# A computed minibinder against a TetR-family transcriptional regulator

The target is a transcriptional regulator of the TetR family from Actinomycetes.

Target sequence: MESGVDAPVREIAARAGVGMGTVYRHFPTRADLVVAVFRHQVEECAEAGPRLLADTDSPLSALRRWIDLFVDFLVTKHGLAHSVQPESSGFSALHTFFLDRLLPVAGELLDAAVEAGEVRTGIQPYELMRGIGNLCIASDEDPRYDPRRLIGLLLEGIRQPQAS

Starting binder sequence: MTVEELKEAMRNAKNPEELMDALEELLYFRLEKAEEESEDDEDLEEKIEEIIKETFDLALEVFRRIRRQ

Predicted structure:
């Protein structure tokens, strides 16, 4: 009987697992499903950070690969929002959620790259993520604009010059 | 309709709206089947978590393909 996107019970139930036998409590509306997909992607991105760092001898390489995942999230959010007309309440909470979840990961990767001598000091994780996010704004609306190219240049700019 | 047929429909989605339609259909089909087949609440919770993760992973994989054009 749910006809609206103002079914706030969805937000609580979709992440906590549900009580017995009620599948509809996970995703009462399509907007709830879209938000759940975004949350899942944010969690994957967050979990990938330590894994990428552990799997490489170059923390900067891990940071670059992680930023590709972060950009994938931003692009997915924008593309799906256009398709389903997402409601403001769910998406407001999503913004806070992804910052809280991803900032520590970006910081860890950035710190590791600085300790390895690959990245200059003084780069703040929030500034980096905010800048990348700004570069991704409206990127799917103009085929002449490829934000990944500019992000690549940004990442070259933060490198520590070789001392040798 | 089988799980594999619904997964294939998702893989064949051509745009985000088709992808979300296929995701919704596959997800609810699998969740309802898990409810019918589960022995107790703990078993059901484990299946639900697994189904959600697998289905969302597939949806994101397809979305990345759609975006690459």
């Amino acid at each position: 009987m749910e006809s609206g996107v103002d079914a706030p019970v969805r937000e609580i139930a979709a992440r906590a697992g549900v009580g017995m036998g009620t599948v509809y409590r996970h995703f009462p509306t399509r907007a709830d499903l879209v938000v759940a997909v975004f949350r899942h992607q944010v969690e994957e991105c967050a979990e990938a950070g330590p894994r990428l760092l552990a799997d490489t001898d170059s923390p900067l390489s891990a940071l670059r690969r992680w930023i590709d995942l972060f950009v994938d999230f931003l692009v997915t959010k924008h593309g799906l929002a256009h398709s389903v007309q997402p409601e403001s309440s769910g998406f407001s909470a999503l913004h806070t959620f992804f910052l809280d979840r991803l900032l520590p990961v970006a910081g860890e990767l950035l710190d590791a790259a600085v300790e390895a001598g690959e990245v200059r000091t003084g780069i703040q994780p929030y500034e980096l993520m905010r800048g990348i996010g700004n570069l991704c704004i409206a990127s799917d609306e103009d085929p002449r604009y490829d934000p990944r190219r500019l992000i690549g240049l940004l990442l070259e700019g933060i490198r520590q010059p070789q001392a040798s | 309709m089988t799980v594999e047929e619904l997964k294939e429909a998702m893989r064949n989605a051509k745009n985000p709206e088709e992808l979300m339609d296929a995701l919704e259909e596959l997800l609810y089909f699998r969740l309802e089947k898990a409810e019918e087949e589960s022995e107790d609440d703990e078993d059901l919770e484990e299946k639900i978590e697994e189904i959600i993760k697998e289905t969302f992973d597939l949806a994101l994989e397809v979305f990345r393909r759609i975006r690459r054009q």

The structures are computed models, and whether a change strengthened, weakened or preserved binding was likewise judged by computation, not by experiment.

1. The first variant changed alanine 9 to arginine on the binder's helix 1, methionine 20 to leucine on helix 2, and isoleucine 48 to tyrosine on helix 3. It was predicted to improve binding, so all three changes entered the reference. Leu20 kept Met20's contacts with the target's Val34 and Leu80 but gave up Leu33. Tyr48 only grazed the target's Thr22 and His26, and Arg9 touched nothing steadily. The binder's unchanged Arg64 gained a salt bridge to the target's Asp72, an attraction of opposite charges that may have helped.

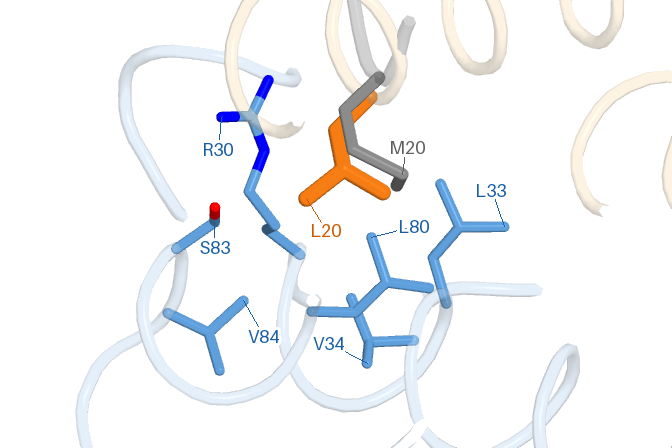
Methionine 20 to leucine, with the old side chain in gray, the new one in orange and target residues including Val34 and Leu80 in blue. In every panel, a dashed line is a polar contact in that particular model; the text counts only contacts that most of the models share.

2. Next came leucine 20 to asparagine on helix 2 and arginine 67 to tyrosine near the end of helix 3. This variant was much less likely to bind, by the model, and the reference stayed as it was. There, Leu20 lay against the target's Val34 and Leu80, while Arg67 rested on Val75 and Asp140. The variant could not be placed reliably, so its contacts can't be compared. Asparagine's polarity probably suits the greasy surface around Val34 and Leu80 poorly.

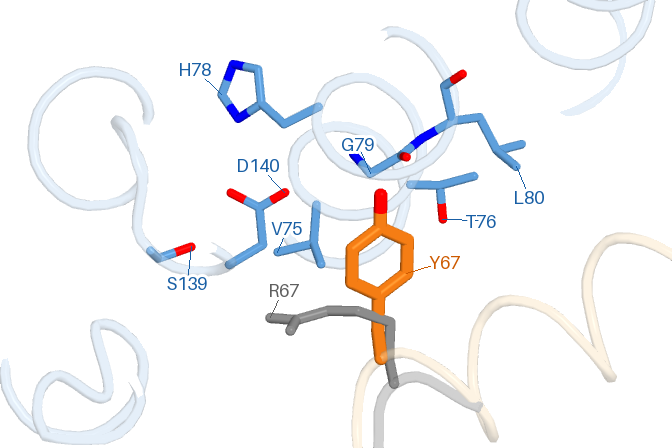
Arginine 67 to tyrosine near the target's Val75 and Asp140, with the variant laid onto the earlier design's pose.

3. Two changes on helix 2 followed: aspartate 21 to asparagine and glutamate 32 to aspartate. Predicted binding was about the same, and neither change was kept. Asp21 had formed a salt bridge with the target's Arg30; Asn21 replaced it with a hydrogen bond. Residue 32 was marginal either way, brushing Gly19 before and Arg25 after. The binder also settled differently, with Glu17 and Arg67 gaining salt bridges to Arg30 and Asp72, while Tyr28 lost Ile12. Asparagine can still hydrogen-bond without a charge, which may be why little changed.

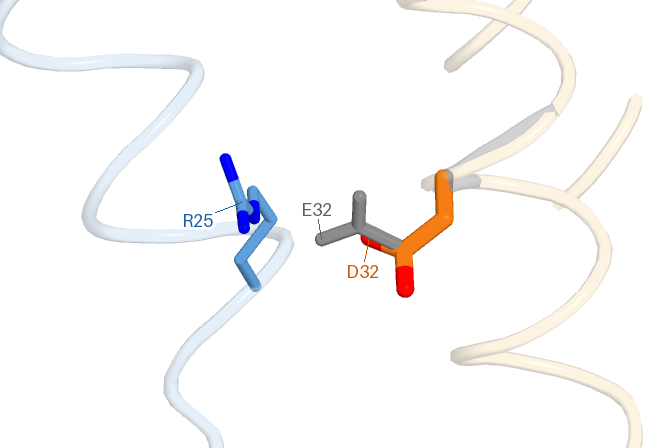
Glutamate 32 to aspartate beside the target's Arg25, with the old binder laid onto the new pose.

4. This variant changed aspartate 21 to tryptophan on helix 2 and phenylalanine 56 to glutamine on helix 3. The modelled interaction became much weaker, and the reference was retained. Phe56 had been surrounded by the target's Phe27, Leu33, Ala36, Val37 and His40. Gln56 kept only Val37 from that group, adding Gln41 and a hydrogen bond to Val37's backbone. Trp21 spread over Glu11, Ile12, Arg15 and Arg30, but the binder moved, and its Leu23 and Leu27 lost Leu33 and Phe27. A polar glutamine is likely a poor substitute for an aromatic ring here.

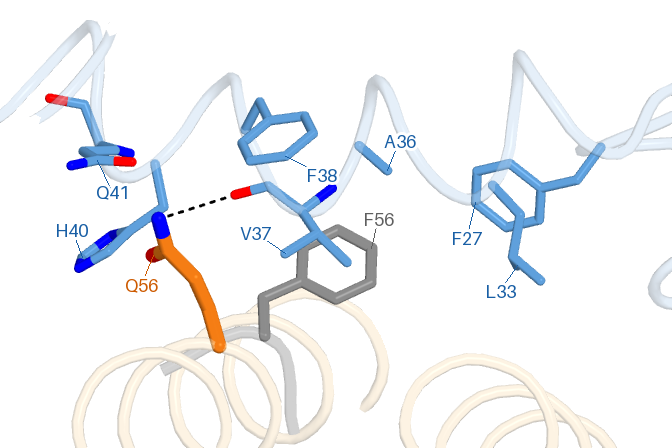
Phenylalanine 56 to glutamine, near the target's Phe27, Leu33, Val37 and His40.

5. Three helix 3 changes were combined: isoleucine 52 to histidine, phenylalanine 63 to leucine, and arginine 64 to histidine. The model judged this variant much less likely to bind, and none of them was carried forward. Residue 52 made only slight contact with the target's His26 and Phe27 in both versions. Leu63 still met Thr76 and Leu80 but lost Gly79. His64 merely brushed Asp72, where Arg64 had formed a salt bridge. Histidine carries a positive charge less dependably than arginine, which may have cost that pairing.

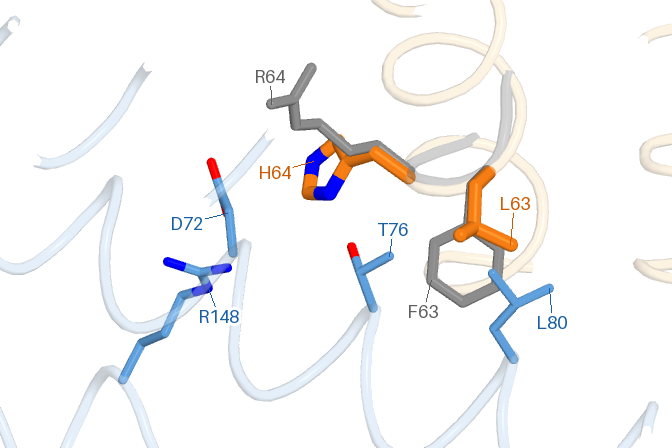
Phenylalanine 63 to leucine and arginine 64 to histidine, near the target's Asp72, Thr76 and Leu80, with the old binder laid onto the new pose.

6. Here aspartate 57 became glutamine and phenylalanine 63 became serine, both on helix 3. Binding was predicted to be strongly impaired, so the reference did not change. Asp57 had hydrogen-bonded to the target's His40 while sitting near the like-charged Glu44; Gln57 hydrogen-bonded to Glu44 instead. Phe63 had nestled against Thr76, Gly79 and Leu80, whereas Ser63 made only faint contact with Thr76 and Leu80. Serine is probably too small to fill the space left by the ring.

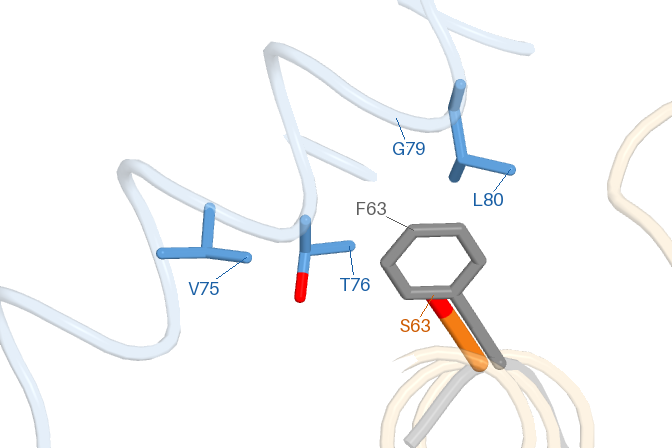
Phenylalanine 63 to serine, near the target's Thr76, Gly79 and Leu80.

7. On helix 2, leucine 20 was changed to tyrosine and glutamate 35 to glutamine. The variant was far less likely to bind, by the model, and both changes were dropped. Tyr20 actually gained contacts: it kept the target's Val34 and Leu80, reached Arg30, and hydrogen-bonded to Leu80's backbone. Glu35, by contrast, had hydrogen-bonded to Thr22 and lain against it, while Gln35 scarcely met it. Those modest losses do not fully account for so large a drop.

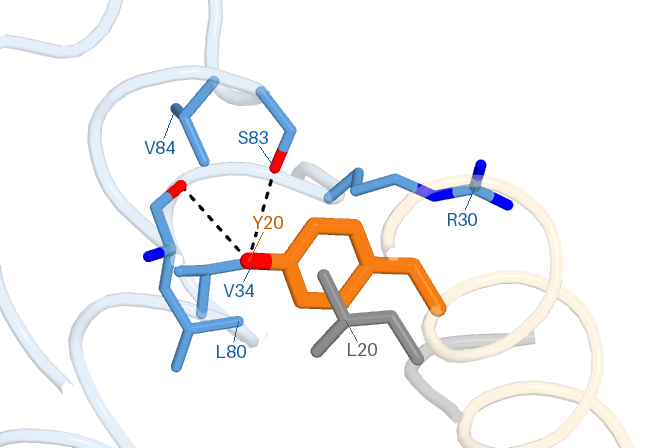
Leucine 20 to tyrosine, near the target's Arg30, Val34 and Leu80.

8. The next pair was glutamate 24 to arginine on helix 2 and phenylalanine 63 to tryptophan on helix 3. Predicted binding fell sharply, and the reference was left alone. In it, Glu24 formed a salt bridge with the target's Arg30 and touched Leu33, while Phe63 met Thr76, Gly79 and Leu80. The model gave no dependable placement for the variant. Arginine at 24 would put two positive charges near each other, a likely source of repulsion.

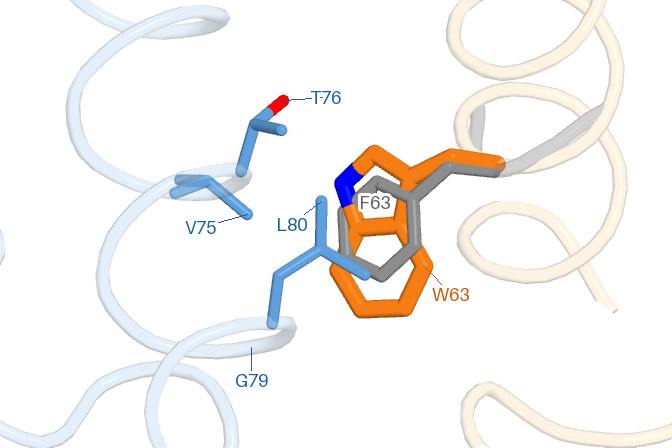
Phenylalanine 63 to tryptophan, near the target's Thr76, Gly79 and Leu80, with the variant laid onto the earlier design's pose.

9. Leucine 31 was changed to phenylalanine on helix 2, and aspartate 57 to serine on helix 3. The modelled interaction got stronger, and both changes joined the reference. Leu31 had made no lasting contact, whereas Phe31 reached the target's Thr22, Val23 and His26. Ser57 kept the hydrogen bond to His40 and added one to Glu44. Removing aspartate's negative charge beside Glu44 may have eased repulsion, though the two changes were not tested apart.

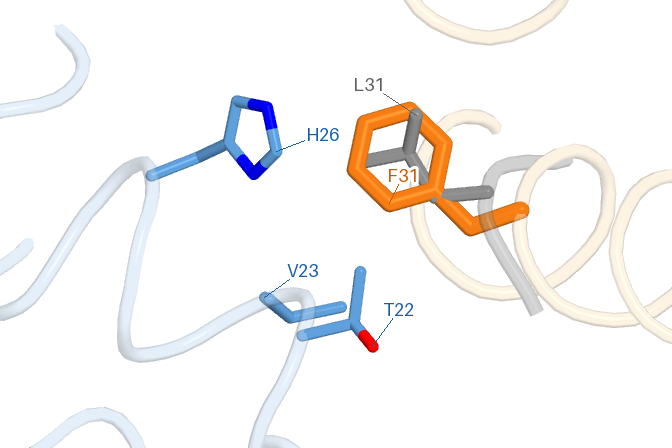
Leucine 31 to phenylalanine, near the target's Thr22, Val23 and His26.

10. This variant carried tyrosine 28 to aspartate on helix 2 and leucine 60 to lysine on helix 3. It was much less likely to bind, by the model, and the reference stood. Tyr28 had rested on the target's Val18 and Val23; Asp28 made no lasting contact. Lys60 lost Val37, kept Gln41, and gained a salt bridge with Glu44. As the binder shifted, its Phe31 lost Thr22 and its Ile52 lost Phe27. A charged aspartate is probably unwelcome beside the two valines.

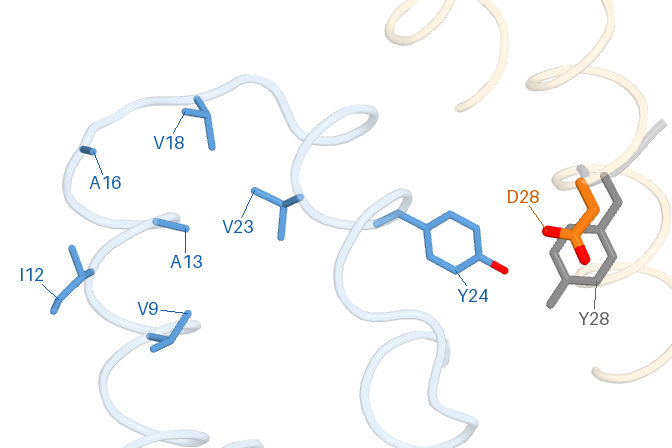
Tyrosine 28 to aspartate, near the target's Val18 and Val23.

11. Glutamate 17 was changed to proline on helix 2, with phenylalanine 56 to tyrosine and arginine 67 to glutamine on helix 3. Binding was predicted to be much worse, and all three changes were set aside. Glu17's faint contacts with the target's Arg30 and Ser83 vanished. Tyr56 kept Ala36, Val37 and His40 but lost Phe27 and Leu33. Gln67 hydrogen-bonded to Val75's backbone, where Arg67 had only skimmed that residue. The binder also moved, and its Leu27 lost Phe27. Proline tends to disrupt helices, which may have contributed.

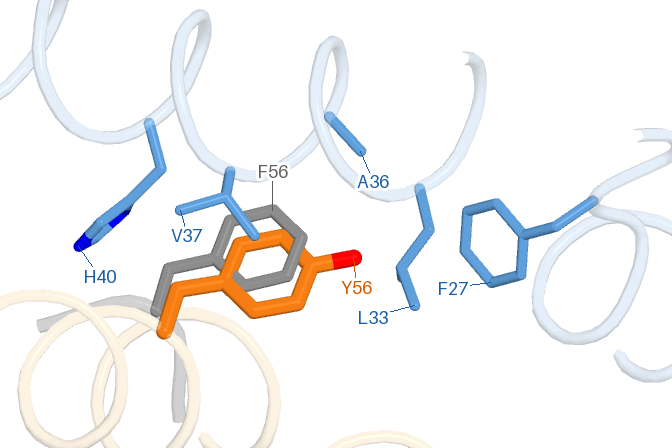
Phenylalanine 56 to tyrosine, near the target's Phe27, Leu33, Ala36, Val37 and His40.

12. Three more helix 3 changes came together: isoleucine 52 to tyrosine, phenylalanine 56 to leucine, and arginine 67 to aspartate. The model put this variant far below the reference for likely binding, and nothing was carried over. In the reference, Ile52 touched the target's Phe27, Phe56 met Phe27, Leu33, Ala36, Val37 and His40, and Arg67 lightly touched Val75. No trustworthy arrangement emerged for the replacements. Leucine is smaller than phenylalanine and lacks its ring, so it may fill that site less well.

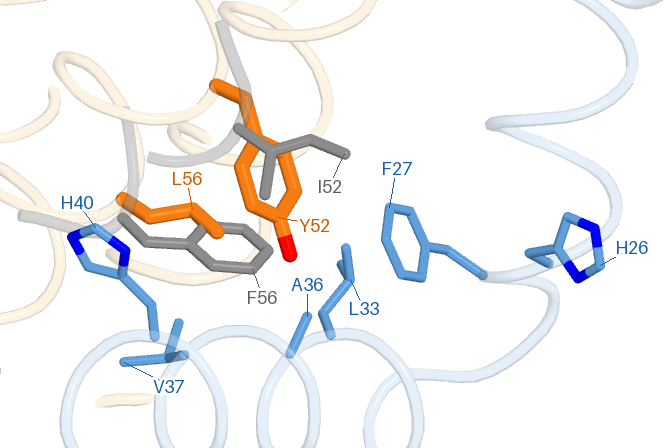
Isoleucine 52 to tyrosine and phenylalanine 56 to leucine, near the target's Phe27, Leu33, Val37 and His40.

13. On helix 2, leucine 20 became isoleucine and tyrosine 28 became glutamine. This variant was more likely to bind, by the model, and became the new reference. Ile20 kept Leu20's contacts with the target's Arg30 and Val34. Gln28 gave up Val18 but stayed against Val23, and its side chain hydrogen-bonded to the backbones of Gly19 and Val23. Glu17's backbone also gained a hydrogen bond to Arg30. Glutamine's ability to hydrogen-bond may suit the exposed backbone here.

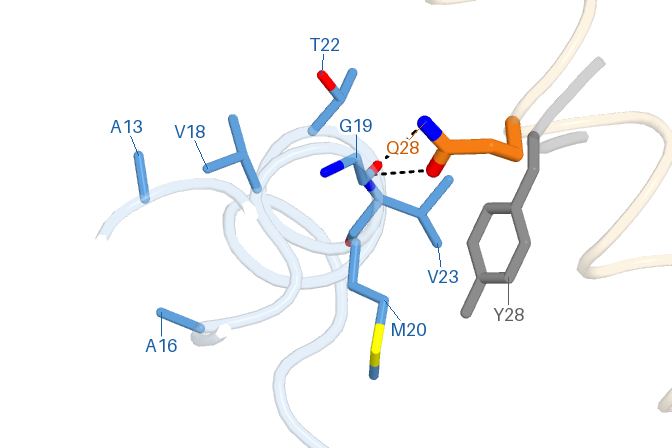
Tyrosine 28 to glutamine, near the target's Val18, Gly19 and Val23.

14. Helix 3 then received lysine 53 to isoleucine, phenylalanine 56 to tyrosine, and arginine 67 to glutamine. Predicted binding was severely impaired, and the reference was kept. There, Lys53 lay against the target's His40, and Phe56 held its usual five neighbors. Arg67 now formed a salt bridge with Asp72, hydrogen-bonded to Thr76 and touched Val75, despite the like charge of nearby Arg148. The variant's own pose was too uncertain to read. Glutamine has no charge to pair with Asp72, a plausible part of the loss.

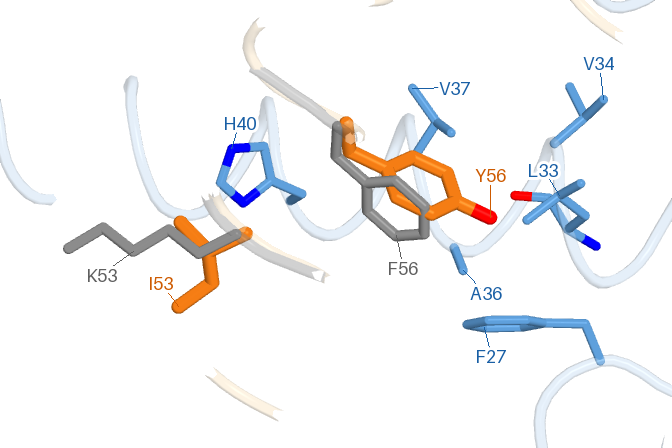
Lysine 53 to isoleucine and phenylalanine 56 to tyrosine, near the target's Phe27, Leu33, Val37 and His40, with the variant laid onto the earlier design's pose.

15. Two neighbors on helix 2 were changed: isoleucine 20 to leucine and aspartate 21 to asparagine. Predicted binding was essentially unchanged, and the reference retained Ile20 and Asp21. Leu20 made the same contacts with the target's Arg30 and Val34. Asn21 exchanged the salt bridge to Arg30 for a hydrogen bond, while Glu17's backbone lost its own bond there. Leucine and isoleucine are similar in size and greasiness, consistent with the small effect.

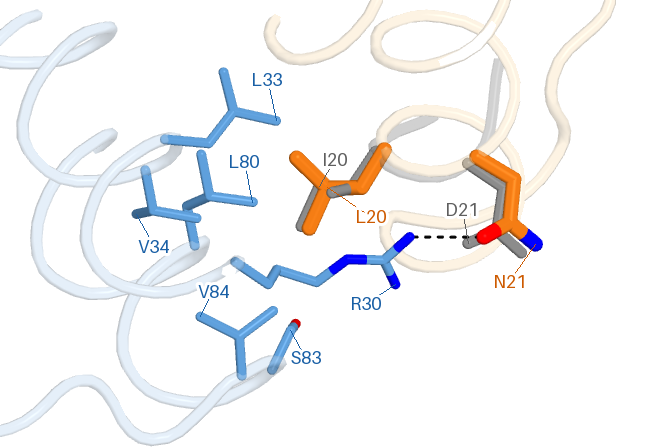
Isoleucine 20 to leucine and aspartate 21 to asparagine, near the target's Arg30 and Val34.

16. Leucine 27 was changed to phenylalanine on helix 2 and arginine 67 to lysine on helix 3. The modelled interaction became much weaker, and neither change was adopted. Phe27 of the binder kept the target's own Phe27 and added Leu33. Lys67 paired with Asp140 rather than Asp72 and lost Val75 and Thr76. Elsewhere, Gln28 lost its contacts with Val23. Since lysine keeps the positive charge, charge alone may not be enough at position 67.

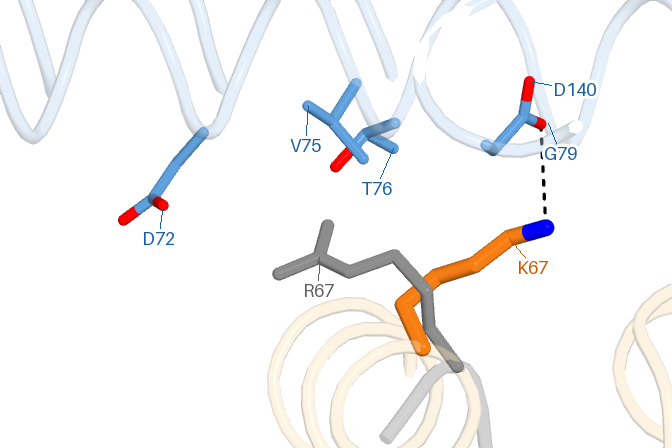
Arginine 67 to lysine, near the target's Asp72, Val75, Thr76 and Asp140.

17. Another variant combined leucine 27 to methionine and glutamate 35 to leucine on helix 2 with phenylalanine 63 to glutamine on helix 3. It was much less likely to bind, by the model, and the reference remained in place. In it, Leu27 touched the target's Phe27, Glu35 bonded to Thr22 and formed a salt bridge with Arg25, and Phe63 met Thr76, Gly79 and Leu80. The variant had no reliable pose for comparison. Leucine at 35 cannot replace glutamate's charge, which may have mattered.

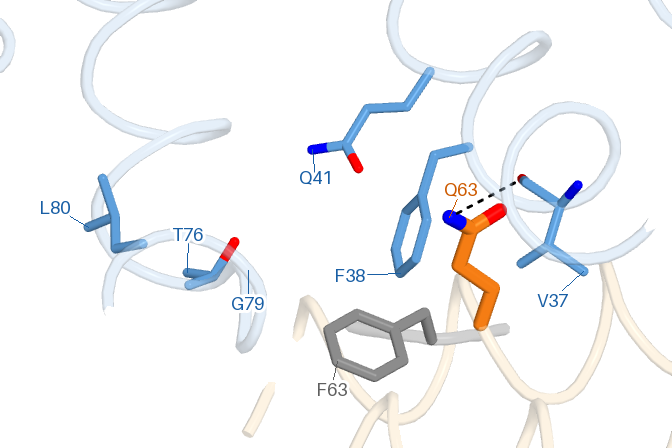
Phenylalanine 63 to glutamine, near the target's Thr76, Gly79 and Leu80.

The best design overall was the variant from paragraph 13, predicted to be far more likely to bind than the start. It differs by Arg9, Ile20, Gln28, Phe31, Tyr48 and Ser57.

Final binder sequence: MTVEELKERMRNAKNPEELIDALEELLQFRFEKAEEESEDDEDLEEKYEEIIKETFSLALEVFRRIRRQ

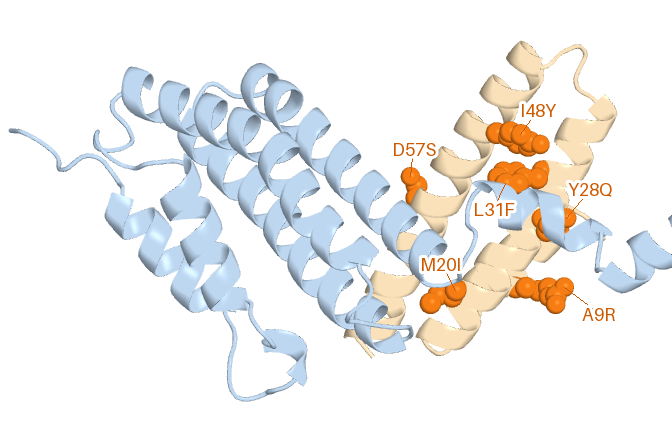
The whole final complex, with the target in pale blue, the binder in pale orange and the side chains that differ from the start as orange spheres.

What does this target want from a binder? The predictions favor two phenylalanines on helix 3: Phe56 among the target's Phe27, Leu33, Ala36, Val37 and His40, and Phe63 against Thr76, Gly79 and Leu80. Every variant that replaced either one fared much worse, whether the newcomer was polar, aliphatic or another aromatic. Other changes always came along, so the cost of each is unproven.

Nearby, arginine is favored at 64 and 67, facing Asp72. Tyrosine, glutamine, aspartate and lysine at 67 all appeared in variants with large predicted losses, again in company.

On helix 2, position 20 favors leucine or isoleucine beside Val34; asparagine and tyrosine featured only in losing combinations. Position 21 accepts aspartate or asparagine near Arg30. Acidic residues at 24 and 35 suit Arg30 and Arg25. Glutamine at 28 and phenylalanine at 31 came with predicted gains, as did serine at 57 on helix 3, near Glu44.

The predictions advise against aspartate at 28, proline at 17, and disturbing Leu27 or Ile52, although none of these was tested alone. The value of Arg9 and Tyr48 also remains unresolved, since they arrived together with Leu20.